Nanobody mutations against a MarR family regulator

The target was a MarR family winged helix-turn-helix transcriptional regulator from Micrococcales: MSAAAPGGGASPVDGAVGGGATGEVPATRGAVDRERELLVLPRFKVLGFLAQVEESDYASIADFTGLSVPDISRAVGFLDDRALVDVRKDRNGRYARTQVRATDDGVREFRALLATLRRYGL

The starting nanobody was: QVKLQESGGGLVQPGESLTLSCAVSVRISSISITGWYRQAPGKQREMVASIFNGGKTDYLDSVKGRFTVSRDNTKNTVKLQMNSLKPEDTAIYYCNAFRMTPYAIYDYWGQGTQVTVSS

Backbone model:
Amino acid sequence: MSAAAPGGGASPVDGAVGGGATGEVPATRGAVDRERELLVLPRFKVLGFLAQVEESDYASIADFTGLSVPDISRAVGFLDDRALVDVRKDRNGRYARTQVRATDDGVREFRALLATLRRYGL
Amino acid sequence: QVKLQESGGGLVQPGESLTLSCAVSVRISSISITGWYRQAPGKQREMVASIFNGGKTDYLDSVKGRFTVSRDNTKNTVKLQMNSLKPEDTAIYYCNAFRMTPYAIYDYWGQGTQVTVSS
């Protein structure tokens, strides 16, 4: 299987926090850990798909990613815990359906990851 | 196999405009992210503009407001409109396509087209 490069380059993105430090400094442990955590294939696939769409249900995620529902549920839970996706129930009908979307942070993290992987020849 | 073919580069004066075009050999709706990168002599290649399949765009800060990336699904192309060109925009511009499928991810690059803005 050829390794096309998923994006990378974790960014603690401290523009909003006014970090301002150059060189950043810090390749902080948090940023490195986040990159490693997102290289777990189901998490990467789910986030990459959600970055392409406005919002999705599990069936569409499964169709695009080829993942089982349990793997999707675990990946979405992981991403939700880190504010990289938002999970909501559809309130317009009598049946609740789970809807998932990438947050702005999630899209940014996916781009950063892809940039990192390209640097390493993936 | 995806093939990317750039066109539209050339030599222009400062303040002029160019449109780069990238022909994509597969349906562009099957490509997750398309975009443009550039590399000036002695510098590392940098992202200039990208557009996700769903329409979200991103730009290098120094080109925001001057450059616009777009996809044309009918012509199966990605375009970069470059306005108010400056000598600093001189570079080889590369089309890029990132594709994710259930089986794999793929990263494709064009051969590049030269843009030169005279100083």

The site was a mostly helical target surface, with hydrophobic residues such as F44, F64, V107, F110 and L114 among the charged K45, R111 and R118. Numbering is sequential along each chain, with no antibody scheme. All structures and effects reported here came from computational prediction, not measurement. Each design was made from the reference, the best design up to that point, and compared with it. The starting nanobody, which the model could not place reliably on the target, was the first reference.

The first design carried Y103->I in CDR3, where the tyrosine had no assignable contacts. Predicted binding was weaker. The variant also lacked a reliable pose, so no contact explained the loss.

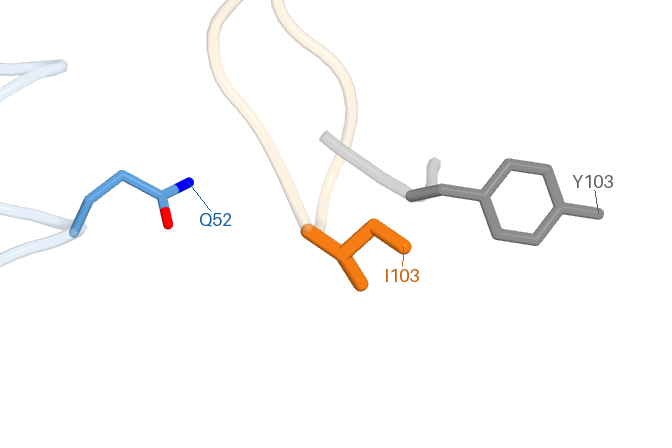
Y103->I near target Q52, with the old binder laid onto the new pose, the old side chain gray, the new one orange and the target blue. In every panel, a dashed line is a polar contact in that particular model; the description keeps to bonds found in a majority of the models.

T101->S removed a methyl group from another CDR3 residue with no known partner. Predicted binding was essentially unchanged. The placement stayed uncertain, and threonine was kept.

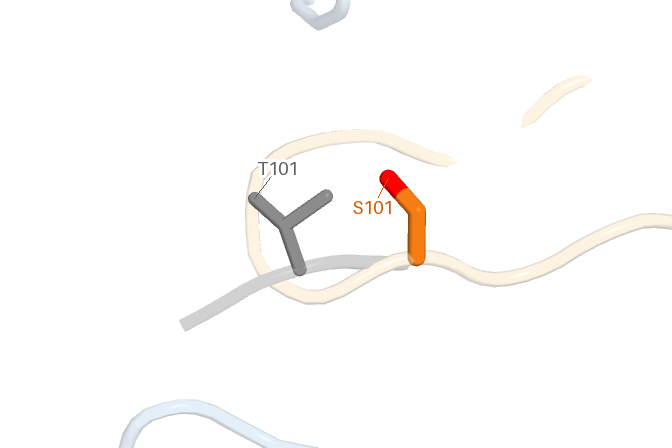
T101->S, with no target residue close enough to draw.

F52->I in CDR2 and F98->Y in CDR3 together altered two phenylalanines whose contacts were unknown. The predicted effect was negative. With the pose still unresolved, neither mutation could be singled out.

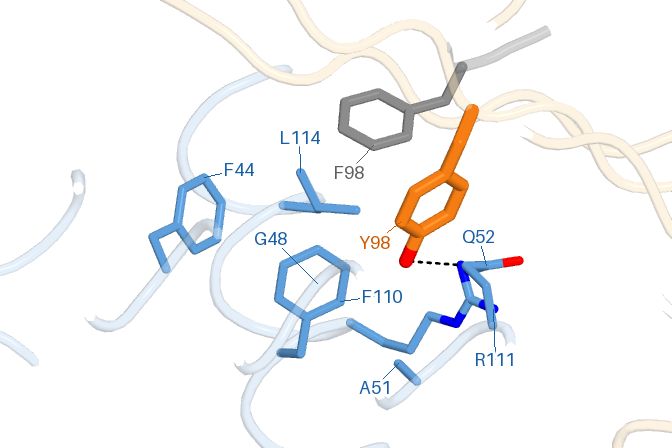
F98->Y with target F44, G48, A51, Q52, F110, R111 and L114.

K56->R exchanged a CDR2 lysine, likewise without defined contacts, for another cation. Predicted binding was much stronger, and this design became the reference. The nanobody now had a credible pose, with R56 hydrogen bonding to the backbone of target A51 and resting against target V107. Since the charge was the same, the gain probably came from the guanidinium group, which reaches farther than lysine's amine and offers more hydrogen bond donors.

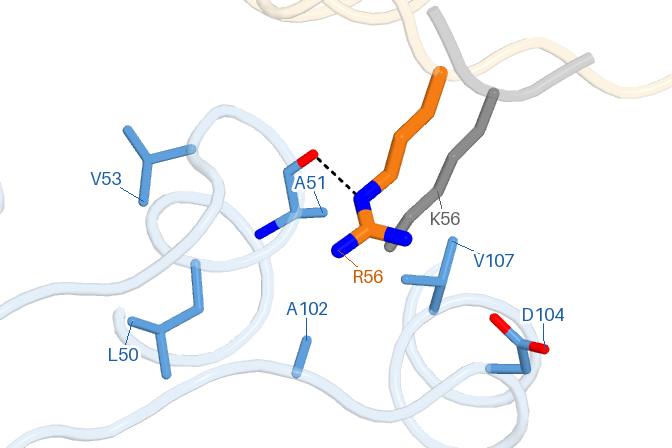
K56->R with target L50, A51, V53, A102, D104 and V107.

F98->Y, on its own, added a hydroxyl to a ring that lay against target F44, F110 and L114. This design was expected to be a weaker binder. The pose shifted, Y98 retained only L114, and binder M100 lost target K45. The hydrophobic cluster seemed to have neither room nor a partner for a polar tip.

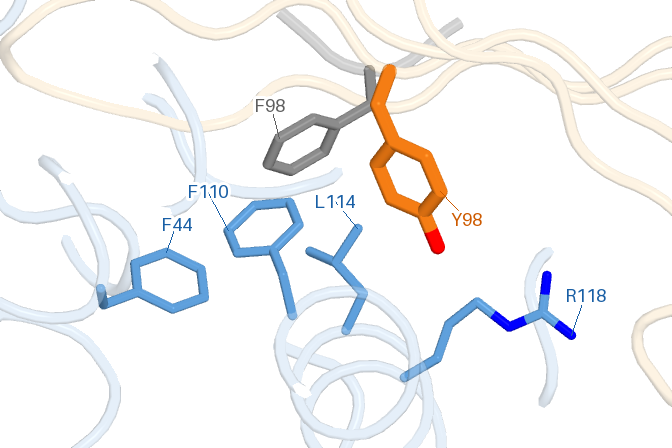
F98->Y with target F44, F110, L114 and R118.

G54->Q gave a side chain to a CDR2 glycine whose backbone hydrogen bonded to that of target Q52. Predicted binding weakened. Q54 kept the bond and leaned on target Q52 and V53, but the pose moved, parting binder N53 from Q52 and breaking the bond from binder R56 to target A51. Glycine probably let the loop sit closer.

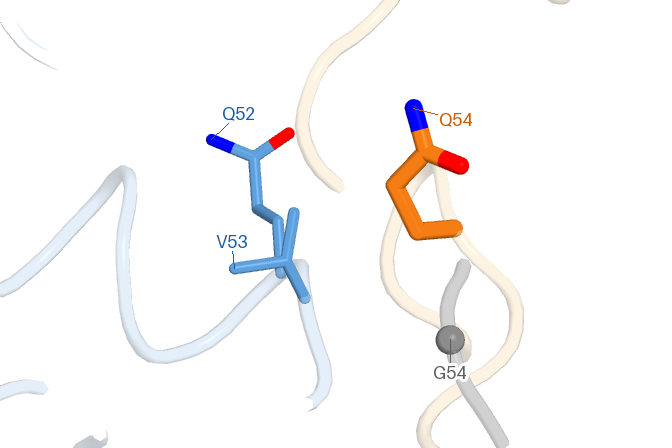
G54->Q with target Q52 and V53.

P102->K replaced a CDR3 proline whose backbone hydrogen bonded to target K45. The predicted effect was positive, making this the new reference. K102 preserved that bond and lay along target T65 and G66, while a shift in pose brought binder M100 against target F44. No salt bridge appeared, so the likelier benefits were lysine's long aliphatic chain and a less constrained loop.

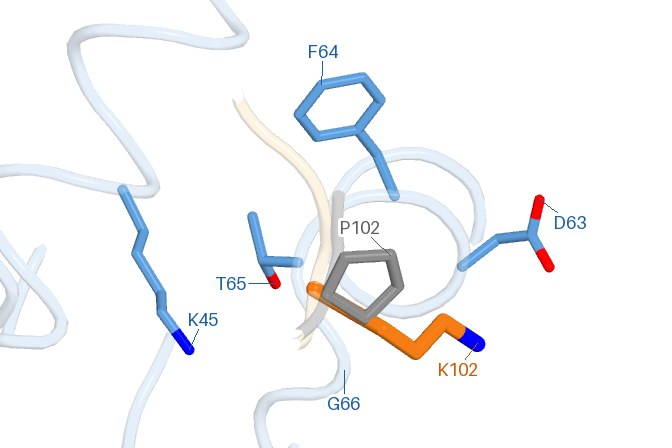
P102->K with target K45, D63, F64, T65 and G66.

M100->Y put an aromatic ring in CDR3 where methionine touched target F44, G48 and F64. Predicted binding was far weaker. Y100 kept G48 and F64 and both contacted target K45 and hydrogen bonded to its backbone, but it lost F44. The pose changed and binder R56 lost its bond to target A51, suggesting that the ring fitted only by displacing the nanobody.

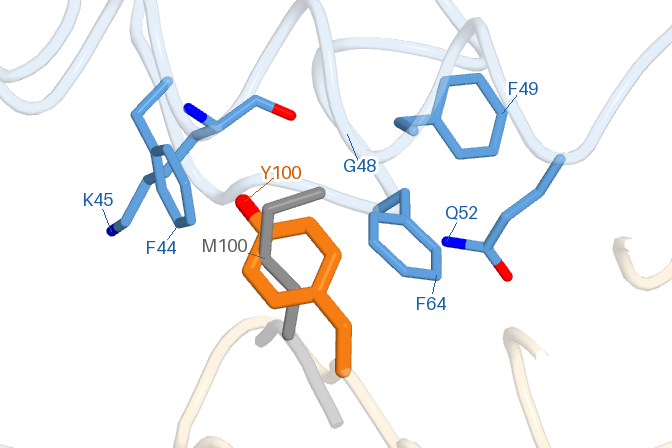
M100->Y with target F44, K45, G48, F49, Q52 and F64.

M100->F tried a ring without the hydroxyl against the same target F44, G48 and F64. The result was expected to be a weaker binder. F100 kept those neighbors and added target K45, and in the shifted pose binder Y106 reached target P12. The contacts did not explain the decline, though both substitutions suggested that flexible methionine fitted better than a rigid ring.

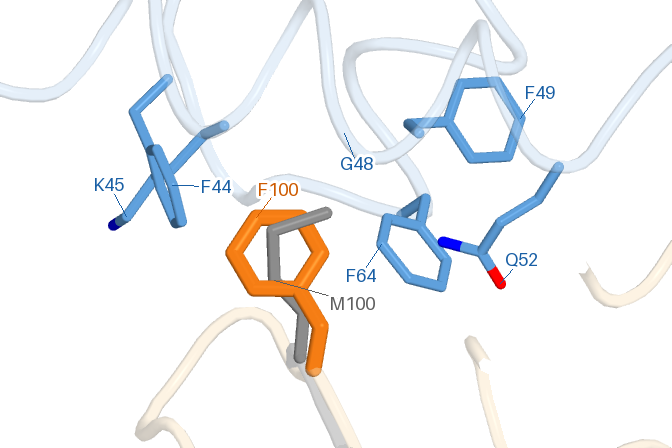
M100->F with target F44, K45, G48, F49, Q52 and F64.

F52->E was paired with F98->Y. Binder F52 had rested on target A51, V107, F110 and R111, and binder F98 on target F44, F110, L114 and L122. The predicted effect was strongly negative. The model could no longer place the nanobody reliably. A carboxylate on this largely hydrophobic surface was plausibly costly, but F98->Y had been unfavorable alone, and their shares could not be separated.

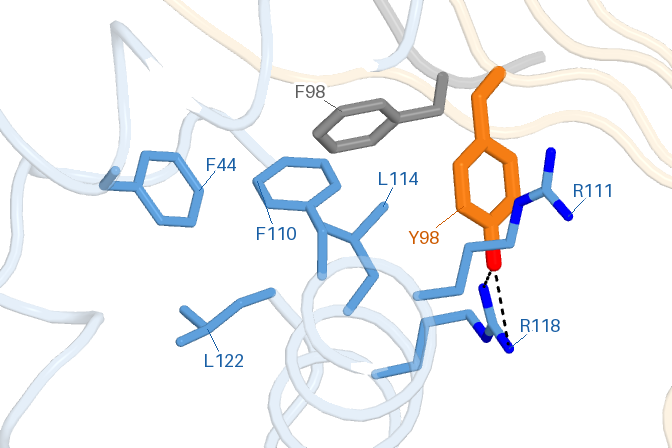
F98->Y with target F44, F110, R111, L114, R118 and L122.

N96->E introduced a charge at the base of CDR3, where asparagine hydrogen bonded to target R118. Predicted binding was weaker. E96 did form a salt bridge with R118, and as the pose moved binder R56 formed another with target D104. These contacts gave no reason for the loss, although the longer side chain may have fitted poorly.

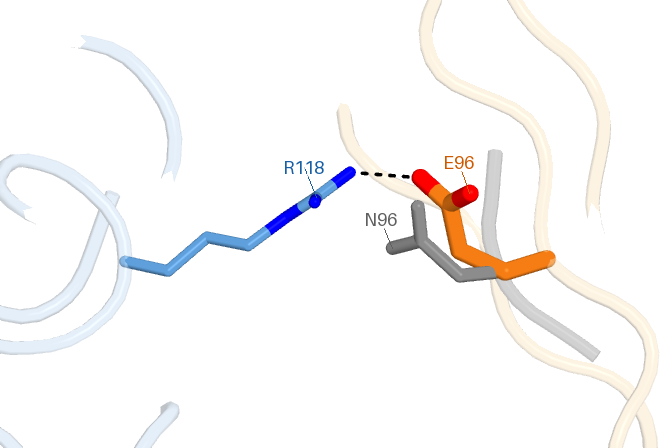
N96->E with target R118.

N96->H put an imidazole in place of that same partner of target R118. This design was expected to be a much weaker binder. H96 kept the hydrogen bond, but the interface rearranged. Binder R56 lost its bond to target A51, settling against target A102 and near the like charge of target R101. Binder F98 lost target L122 and binder K102 lost target T65, although binder S32 gained a bond to target Q52. Both replacements at 96 were larger than asparagine, so size may have been the problem.

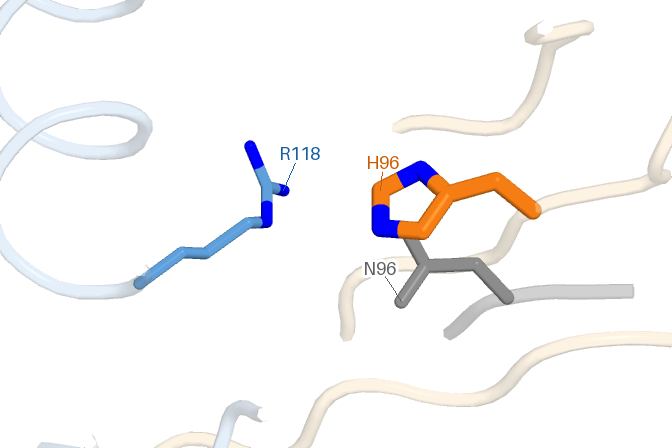
N96->H with target R118.

I33->L in CDR1 came with T101->S in CDR3. The isoleucine had only grazed target F110 and L114, and the threonine target F64. Predicted binding was stronger, and both mutations entered the reference. Their own contacts stayed light, L33 with target R111 and L114 and S101 with target K45 and F64. In the adjusted pose, binder S32 hydrogen bonded to target Q52 and binder R56 to the backbone of target V53, while binder M100 left target F44. The benefit was probably indirect. T101->S had been neutral alone, but in a design without a defined pose, so neither mutation could take the credit.

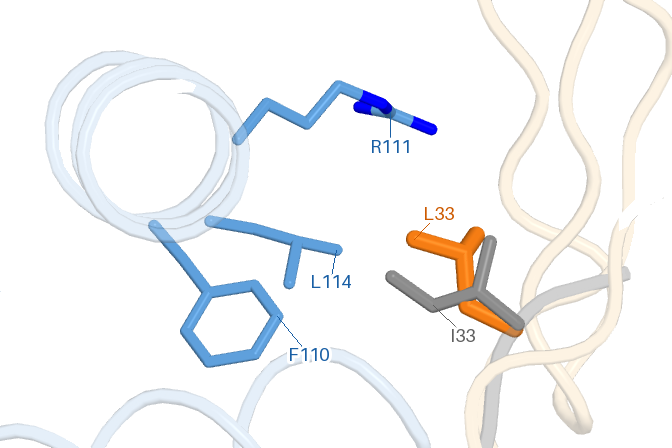
I33->L with target F110, R111 and L114.

R56->K was combined with M100->F. The arginine had bonded to the backbone of target A51 and V53 and contacted A51 and V107, while the methionine lay against target K45, G48 and F64. The predicted effect was negative. K56 lost those bonds and merely brushed its surroundings, whereas F100 kept methionine's neighbors and added target F110. Earlier single mutations had favored both arginine and methionine, so each change may have contributed.

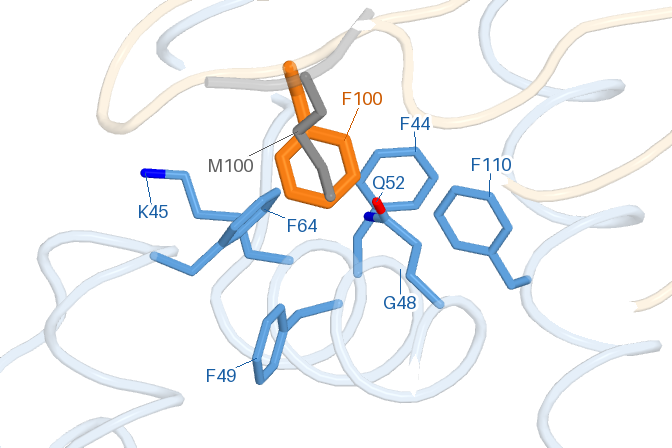
M100->F with target F44, K45, G48, F49, Q52, F64 and F110.

L33->R placed a cation where leucine lightly touched target R111 and L114. Predicted binding fell sharply. No reliable pose remained, but crowding and repulsion from R111 were plausible causes.

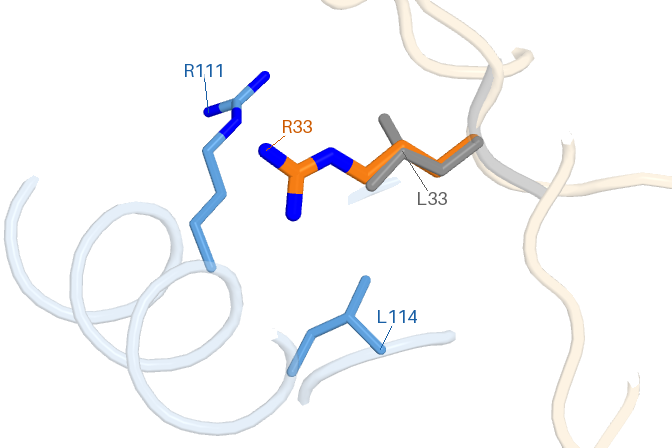
L33->R with target R111 and L114, the variant laid onto the earlier design's pose.

R56->Y accompanied Y108->S in CDR3. The arginine had bonded to the backbone of target A51 and V53 and contacted A51 and V107, while the tyrosine just reached target A10. Predicted binding was much weaker. Y56 kept only V107, S108 had no persistent contact, and the shifted pose cost binder K102 its backbone bond to target K45. Losing arginine's hydrogen bonds was the likelier cause, although the mutations were not separated.

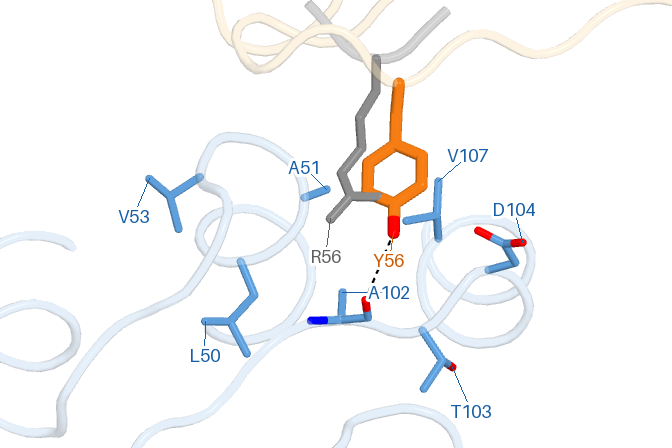
R56->Y with target L50, A51, V53, A102, T103, D104 and V107.

The best design overall carried I33->L, K56->R, T101->S and P102->K. It had a confidently modelled interface and was expected to be a much stronger binder than the start: QVKLQESGGGLVQPGESLTLSCAVSVRISSISLTGWYRQAPGKQREMVASIFNGGRTDYLDSVKGRFTVSRDNTKNTVKLQMNSLKPEDTAIYYCNAFRMSKYAIYDYWGQGTQVTVSS

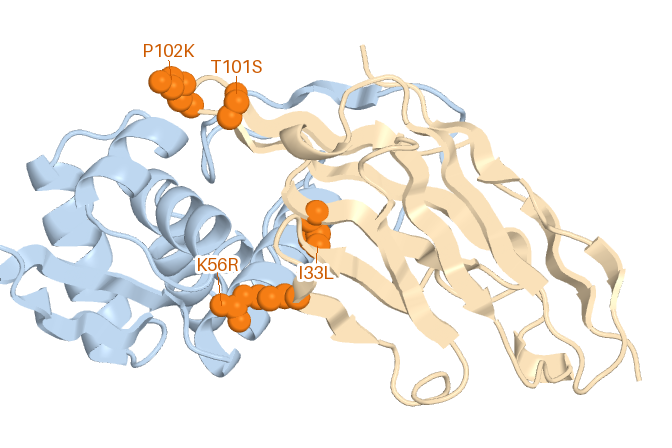
The final complex, with the target pale blue, the binder pale orange and the side chains that differ from the start as orange spheres.

The predictions favored arginine at binder position 56, bonding to the target backbone at A51 and V53, and a hydrophobic center of binder F98 and M100 over target F44, G48, F64, F110 and L114. Binder F52 covered target A51, V107 and F110, though it was never changed alone. Polar binder residues met the target's arginines, S50 and D58 at R111 and Y37, N96 and D107 at R118, but of these only N96 was varied. The predictions also preferred glycine at binder position 54, lysine over proline at 102, and leucine at 33 together with serine at 101. They disfavored a hydroxyl on the ring at 98, aromatics at 100, larger residues at 96 and arginine at 33. Added contacts, even salt bridges, often came with a shifted pose and weaker predicted binding.